# Antibody Fv design against a RelE/StbE family toxin

The site on this target, a RelE/StbE family mRNA interferase toxin from a type II toxin-antitoxin system of an Acidobacteriota bacterium, mixes greasy and charged chemistry on one largely helical surface. Leucines, alanines, a valine and a strand-borne tryptophan lie among glutamates and a lysine. A binder has to cover the nonpolar parts without stripping water from charges it cannot satisfy.

Target sequence: MEVRWLKRALANLEAEAEYISRDSHAAAQRVVLAIERAVQLLASHPAMGRPGRIEGTRELVVMRTPYIIPYRVREDKVEVLRVFHTEVAAKSVRQNEK

Starting antibody Fv: VH: QVQLQESGPGLVKPSETLSLTCTVSGFPIYPLFLHWVRQAPGKGLEWLGVIGLMNTKYYNTPFTSRLTISVDTSKNQFSLKLSSVTAADTAVYYCARTFNFAFDHWGQGTLVTVSS VL: EIVLTQSPDFQSVTPKEKVTITCRASQSVDDELHWYQQKPDQSPKLLIKHASTLQSGIPSRFSGSGSGTDFTLTINSLEAEDAATYYCQQSDSEPGTFGQGTKLEIK

Predicted structure:
């Protein structure tokens, strides 16, 4: 199954990588690679994430990082919707639930 | 902070391969979305392609058979190869970076002339 | 491919005047429309990103507006240094495309 990164997900990842790189280029690389590896598992295991807060979406928790990856399965593709830091994800969940 | 500089031969013969390098300084190349854009003399801007995160690589449709963009992270450089050039490929070639999809940093440009 | 059509192609303007340049997309690009200034023998410079956000370091006389298919770049009080060619660019879909350019001259 193909993994497709939507524009906002790439922009999220770009912003996180640039932010981390201000302190450590190596740390930014490790985080990006951890996210890439976790998302690639969705190609073979598209249902491994938990159900998302928005209907038709799921969330992949990237182990040992503070990141959550909202995604959806459409036709033959896994679409990566966002890259959220856990602080941002928690805030978004509270706002959307109310 | 991020600085981009194009380098390569200014003159290329027809049917040969145009080869350019962009050296990135002030920031590592790895997390960047990096593009080649060209401008024929007296004409507008033409996007050629991009390379970036998550194996992002796209070439503009007219160039898919002739264009190669590659990265050398150890040298903090990325490159352009355009094969089988003609006079129509004469242009100023820019390397550029996007952040949140806007081109916020540009190289100074290098003129490549395709002539016998 | 999304076609961006700018108007006018060329405009001769007097300093201190208000100048507007338009960009029309062949289909909606939401707010993914950016404006660049290019002076002779120079690289393009980002002025406005995401339709209306002024880039850091750009004078406040520049502004952008619009969404969807119709966008406007405004220079409120034109200065002599604003003589340049202006390009719009969309990033909504690949390949990203540029408008044909609008050349401003000072009279």
């Amino acid at each position: 199954m193909e993994v497709r990164w939507l524009k906002r997900a790439l922009a999220n990842l770009e912003a996180e990588a640039e932010y981390i790189s201000r302190d450590s280029h190596a740390a930014a690389q490790r985080v990006v690679l951890a996210i890439e590896r976790a998302v690639q598992l969705l190609a073979s295991h598209p249902a491994m994430g938990r159900p998302g807060r928005i209907e038709g979406t799921r969330e992949l928790v990237v182990m040992r990082t503070p990141y959550i990856i909202p995604y959806r399965v459409r036709e033959d593709k896994v679409e990566v919707l966002r890259v959220f830091h856990t602080e941002v994800a928690a805030k978004s969940v509270r706002q959307n639930e109310k | 902070q991020v600085q981009l500089q194009e380098s390569g031969p200014g003159l290329v013969k027809p049917s040969e391969t145009l080869s350019l390098t962009c050296t990135v300084s002030g920031f590592p190349i790895y997390p960047l979305f990096l593009h080649w854009v060209r401008q024929a003399p007296g004409k507008g801007l033409e996007w050629l392609g991009v390379i970036g995160l998550m194996n992002t690589k796209y070439y503009n449709t007219p160039f898919t058979s002739r264009l190669t963009i590659s990265v050398d992270t150890s040298k903090n450089q990325f490159s352009l190869k355009l094969s089988s050039v003609t006079a129509a490929d004469t242009a100023v070639y820019y390397c550029a970076r996007t952040f949140n999809f806007a081109f916020d940093h540009w190289g100074q440009g290098t003129l490549v002339t395709v002539s016998s | 491919e999304i076609v961006l059509t700018q108007s006018p192609d060329f405009q001769s303007v007097t300093p201190k005047e208000k100048v507007t340049i338009t960009c029309r997309a062949s289909q909606s690009v939401d707010d993914e429309l950016h404006w660049y200034q290019q002076k002779p023998d120079q690289s393009p410079k980002l002025l406005i990103k995401h339709a209306s956000t002024l880039q850091s370091g750009i004078p406040s006389r520049f502004s952008g507006s619009g969404s969807g298919t119709d966008f406007t770049l405004t220079i409120n009080s034109l200065e002599a240094e604003d003589a340049a060619t202006y390009y719009c660019q969309q990033s909504d879909s690949e390949p990203g495309t540029f408008g044909q350019g609008t050349k401003l001259e000072i009279k």

All structures and binding outcomes described here come from computation rather than measurement. Binder residues carry H: for the heavy chain or L: for the light chain, and target residues have no prefix. Numbering runs sequentially along each chain and follows no antibody scheme. Each variant is made from and compared with the baseline, the best design up to that point, which at first is the starting Fv.

1. In the H:F33→V variant, the binder's predicted hold on the target is much weaker. In the baseline, this CDR-H1 phenylalanine rests against L10 and E14, whereas with valine the binder cannot be placed reliably. A short, branched side chain probably fails to span the leucine and the nonpolar stem of the glutamate. The mutation is dropped.

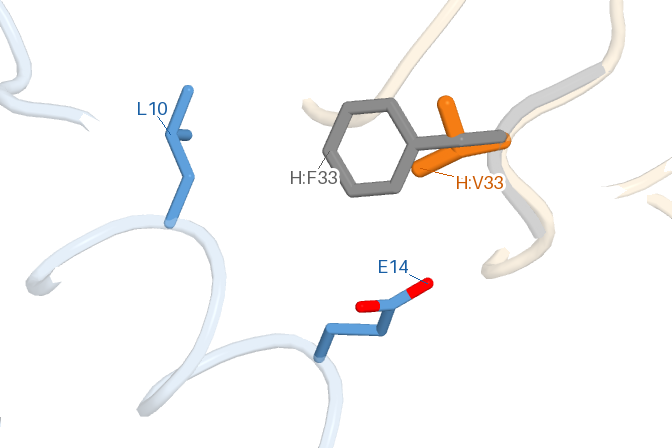
The H:F33→V variant is laid onto the baseline pose, with the old side chain in gray, the new one in orange and target residues L10 and E14 in blue. The close-ups each come from a single predicted structure, whose polar contacts are dashed; the discussion ignores those that don't recur across predictions.

2. As a result of H:M54→F, predicted affinity decreases sharply. The CDR-H2 methionine lies among W5, L10, L13 and E36, where strand and helices meet, and the variant has no dependable binding mode. Both side chains are nonpolar, so shape is the likelier problem: a broad, rigid ring may not fit where a flexible chain can bend. The baseline keeps methionine.

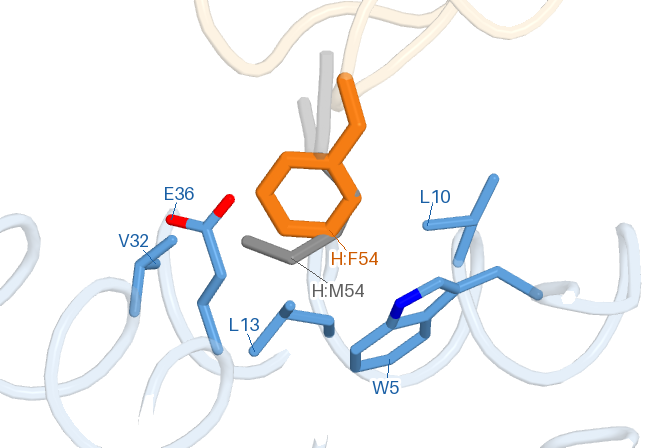
H:M54→F is shown with W5, L10, L13, V32 and E36.

3. L:S93→R is computed to be strongly unfavorable for binding. The serine in CDR-L3 only grazes K7, and with arginine the position of the binder becomes uncertain. So faint a contact does not explain the loss, although a bulky positive group near the target's lysine could repel or crowd it. Serine stays.

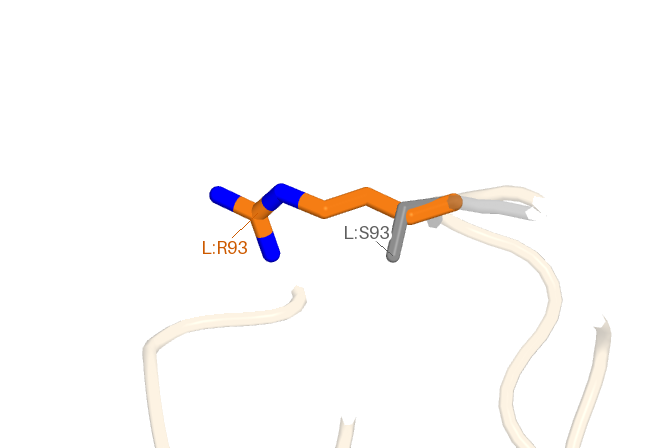
L:S93→R is laid onto the baseline pose, with no target residue near enough to draw.

4. Under H:F101→M, modelled binding to the target is far worse. This CDR-H3 ring sits against K7 and A11, and the methionine variant yields no trustworthy complex. A flat ring can cover both a lysine's hydrocarbon stem and the shallow surface over an alanine, which a thin, mobile side chain presumably does less well. The baseline is unchanged.

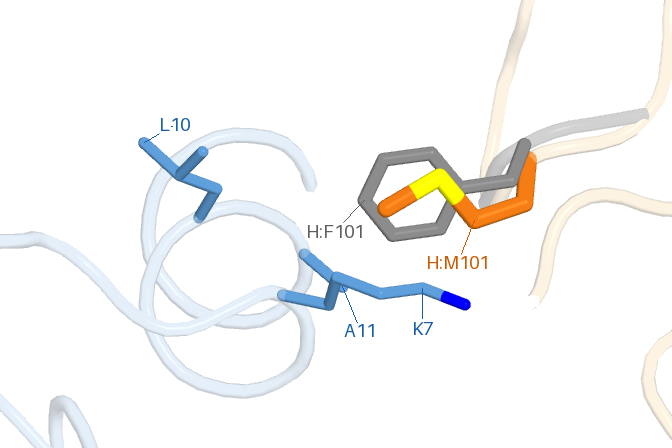
H:F101→M is overlaid on the baseline pose beside K7, L10 and A11.

5. In the H:F33→E variant, the binder's hold is predicted to be much weaker. The ring's contacts with L10 and E14 give way to a complex with no well-defined arrangement. Glutamate would remove nonpolar cover from L10 and bring a negative charge next to E14, and either effect could contribute. Phenylalanine is retained.

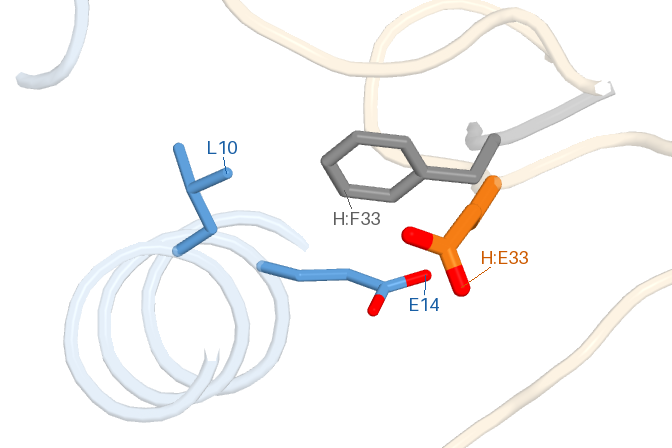
H:F33→E is shown with L10 and E14.

6. As a result of H:F33→P, computed affinity falls steeply. Once more the ring against L10 and E14 is gone and the binder has no reliable placement. Proline may also distort the loop, but valine and glutamate fare similarly, so the simplest inference is that all of them lack the ring's broad surface. The mutation is not kept.

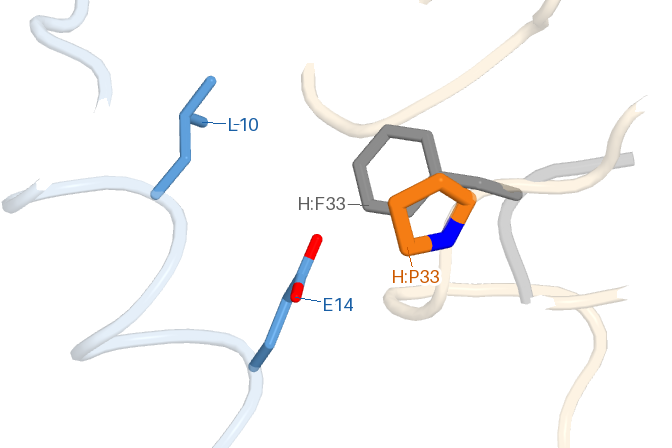
H:F33→P is shown beside L10 and E14.

7. H:F99→I is strongly unfavorable for predicted binding. This CDR-H3 phenylalanine lies along a helix, across E14, A15 and E18, while the isoleucine variant cannot be docked with confidence. The small alanine probably leaves a shallow bed between the glutamates that suits a flat ring, and being nonpolar is evidently not enough. The baseline stands.

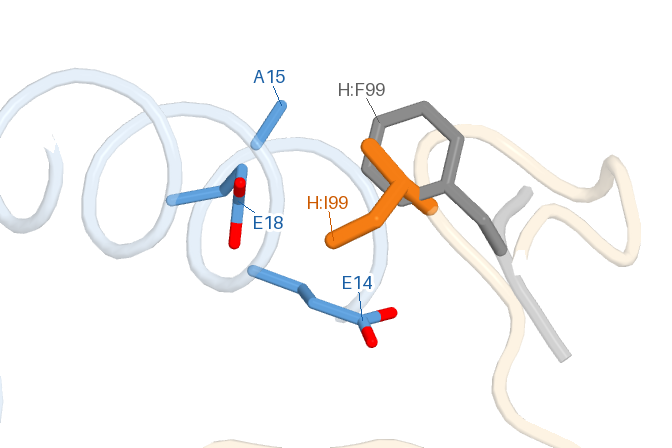
H:F99→I is shown with E14, A15 and E18.

8. Under L:D92→N, binding is expected to be far worse. The CDR-L3 aspartate makes a backbone hydrogen bond with K7, and the variant has no convincing bound arrangement. Asparagine offers the same backbone, so that bond alone does not account for the result. Losing a negative charge near the lysine is a plausible cause. Aspartate stays.

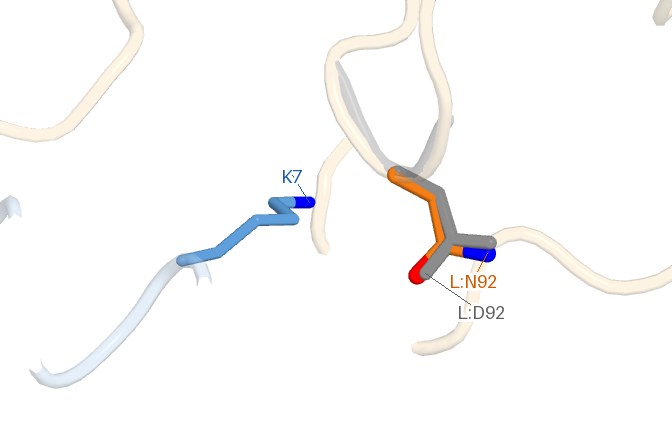
L:D92→N is laid onto the baseline pose next to K7.

9. In the H:P31→L variant, the binder's predicted hold on the target is much stronger. The CDR-H1 proline only brushes E14 and A17, whereas leucine settles against A28, Q29 and V32. Its longer nonpolar side chain appears to bury a greasy patch that proline does not reach, and freeing the backbone from the proline ring may also help. This variant becomes the baseline.

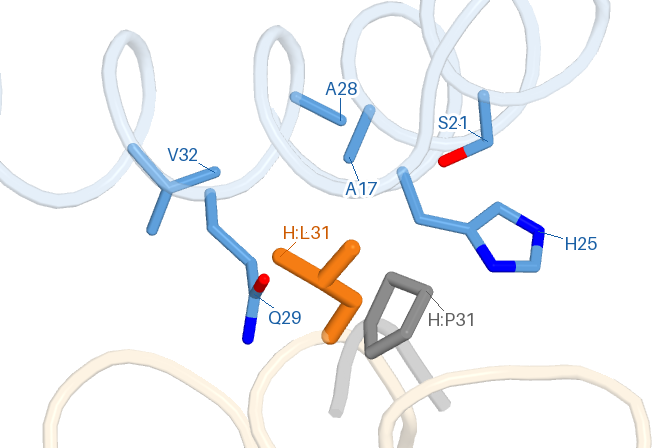
H:P31→L is shown with A17, S21, H25, A28, Q29 and V32.

10. With H:T56→I, predicted affinity holds about level. The CDR-H2 threonine makes only glancing contact with L10, and isoleucine lies properly against it. Nearby, H:L53 and H:M54 gain contact with V32, but H:M54 loses L10. Cover of that leucine seems to pass from one residue to another with little net benefit. The baseline keeps threonine.

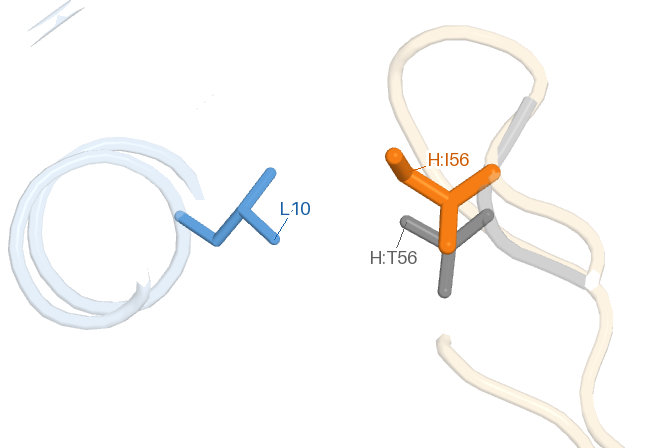
H:T56→I is shown next to L10.

11. H:G52→R is modelled as unfavorable for binding. The CDR-H2 glycine has no consistent target contact, and arginine merely skims L10. Elsewhere, H:M54 loses L10, while H:Y30 gives up its contact with V32 and its hydrogen bond to E36, gaining a hydrogen bond to Q29. The large side chain probably shifts the neighboring loops while adding little itself. It is not carried forward.

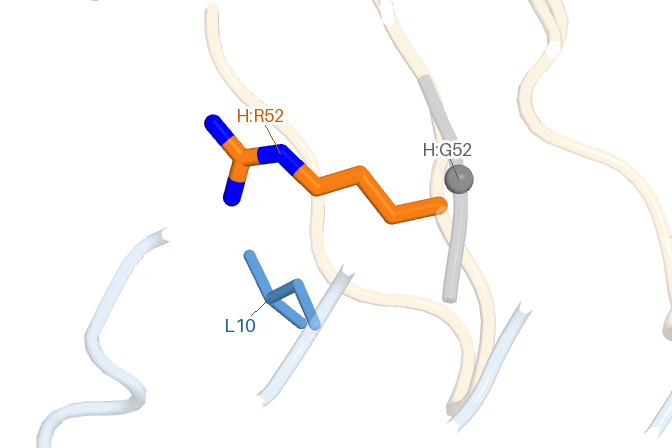
H:G52→R is shown with L10.

12. Under H:F27→W, computed binding is essentially unaffected. In the current baseline this CDR-H1 phenylalanine touches S21, and tryptophan reaches E18 as well. H:L53 gains V32, while H:Y30 loses V32 and exchanges its hydrogen bond to E36 for one to Q29. The gains and losses appear to cancel, and phenylalanine stays.

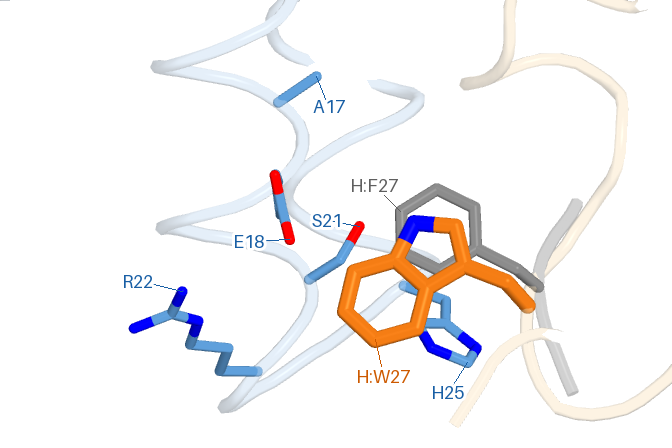
H:F27→W is shown with A17, E18, S21, R22 and H25.

13. In the H:L31→W variant, the binder's modelled hold is about unchanged. Tryptophan keeps leucine's contacts with A28 and Q29 and spreads to A17, S21 and H25, but lets go of V32. The position seems to have room for a large hydrophobic group, with the wider, partly polar footprint perhaps only making up for the lost valine contact. Leucine remains in the baseline.

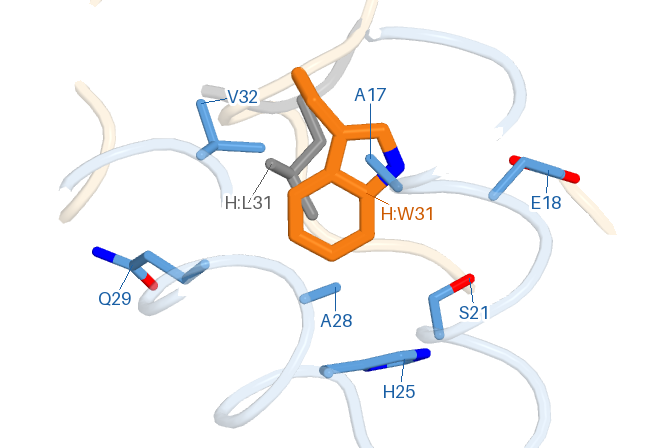
H:L31→W is shown with A17, E18, S21, H25, A28, Q29 and V32.

14. As a result of H:M54→K, expected affinity decreases greatly. Methionine's contacts with W5, L10, L13 and E36 are replaced by a complex too uncertain to interpret. Lysine might in principle pair with E36, but fitting a long, charged side chain among the tryptophan and leucines likely costs more than that pairing returns. The mutation is dropped.

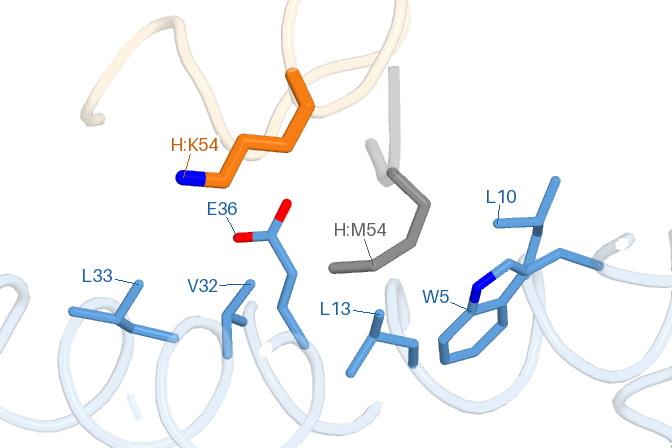
H:M54→K is overlaid on the baseline pose among W5, L10, L13, V32, L33 and E36.

15. H:F99→G is predicted to be strongly unfavorable. Where the ring covers E14, A15 and E18, glycine retains only a faint contact with E14. Removing the side chain leaves this stretch of helix less covered and may loosen CDR-H3. Together with the isoleucine result, this suggests that the ring's broad face is what matters. Phenylalanine is kept.

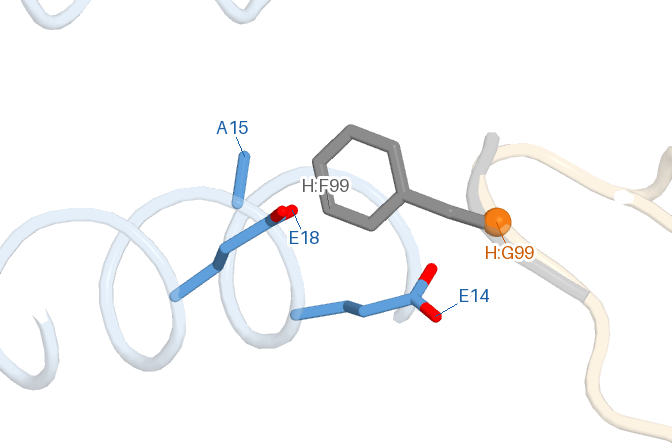
H:F99→G is shown beside E14, A15 and E18.

16. Under H:L31→Q, predicted binding is far worse. Leucine rests on A28, Q29 and V32, but with glutamine no reliable complex emerges. Glutamine is of roughly similar size and the much larger tryptophan is tolerated, so polarity is the probable cause: an amide gains little from facing alanine and valine side chains. The baseline keeps leucine.

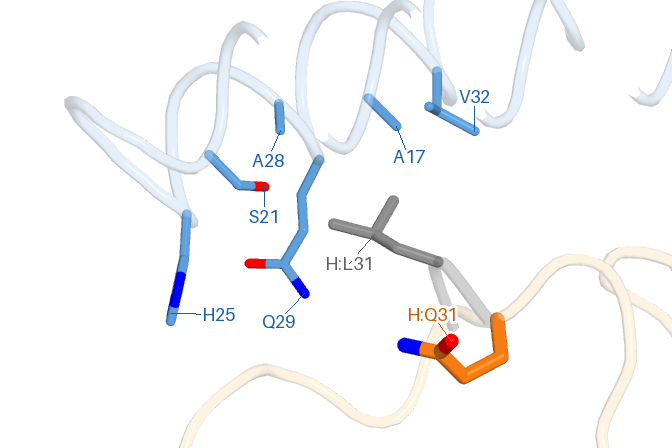
H:L31→Q is laid onto the baseline pose with A17, S21, H25, A28, Q29 and V32.

17. In the H:M54→A variant, the binder's computed hold on the target is stronger. Alanine keeps the contact with W5, gives up L10 and L13, and replaces methionine's packing against E36 with a backbone hydrogen bond. A small side chain may let CDR-H2 approach closely enough to form that bond, and a cramped site would also fit the losses with phenylalanine and lysine. This variant becomes the baseline.

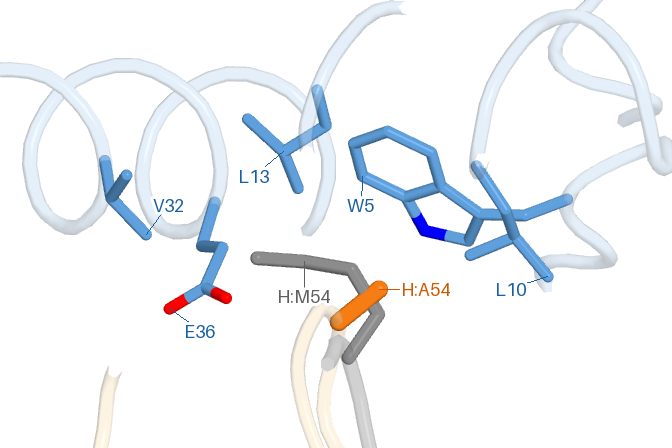
H:M54→A is shown with W5, L10, L13, V32 and E36.

The best design overall carries H:P31→L and H:M54→A. It is predicted to bind far better than the starting Fv, and its interface is modelled with confidence.

Final sequence: VH: QVQLQESGPGLVKPSETLSLTCTVSGFPIYLLFLHWVRQAPGKGLEWLGVIGLANTKYYNTPFTSRLTISVDTSKNQFSLKLSSVTAADTAVYYCARTFNFAFDHWGQGTLVTVSS VL: EIVLTQSPDFQSVTPKEKVTITCRASQSVDDELHWYQQKPDQSPKLLIKHASTLQSGIPSRFSGSGSGTDFTLTINSLEAEDAATYYCQQSDSEPGTFGQGTKLEIK

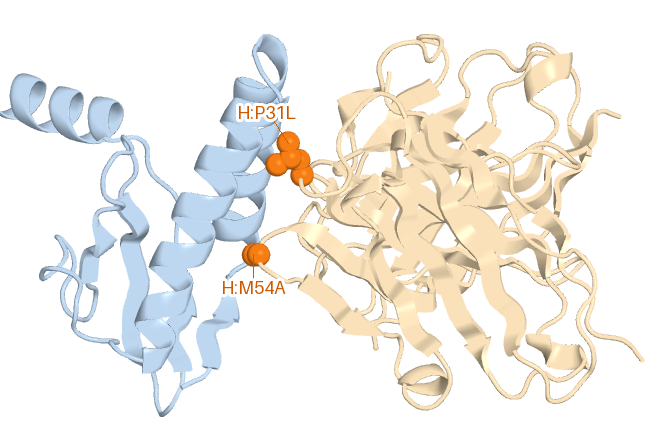
The whole final complex is shown with the target in pale blue, the binder in pale orange and the side chains that differ from the start as orange spheres.

Against this target, the predictions favor aromatic rings along the helix running from K7 to E18. In the final design, H:F33 covers L10 and E14, H:F99 lies on E14 and E18, and H:F101 meets K7 and A11. Every replacement tried at these positions is very costly to predicted binding, even the nonpolar ones, although other aromatics are untested. H:L53 against L13 and E14, and a backbone hydrogen bond from H:N100 to E14, complete this region.

Elsewhere, the favored size depends on the position. H:31 does best with a substantial hydrophobic side chain facing the patch around A28, with leucine and tryptophan about equal and proline and glutamine far behind. H:54 does best with a small one, alanine, which touches W5 and makes a backbone hydrogen bond with E36. A bulky ring or a long, positive side chain is best avoided there.

Around K7, the predictions favor keeping the light chain acidic. The final model has a salt bridge from L:E32 and a backbone hydrogen bond from L:S91 to that lysine, and both neutralizing L:D92 and placing arginine at L:93 are strongly disfavored. Arginine is also disfavored at H:52. Added contact at H:27 or H:56 brings no clear predicted gain, so a new contact is best judged together with whatever its neighbors lose.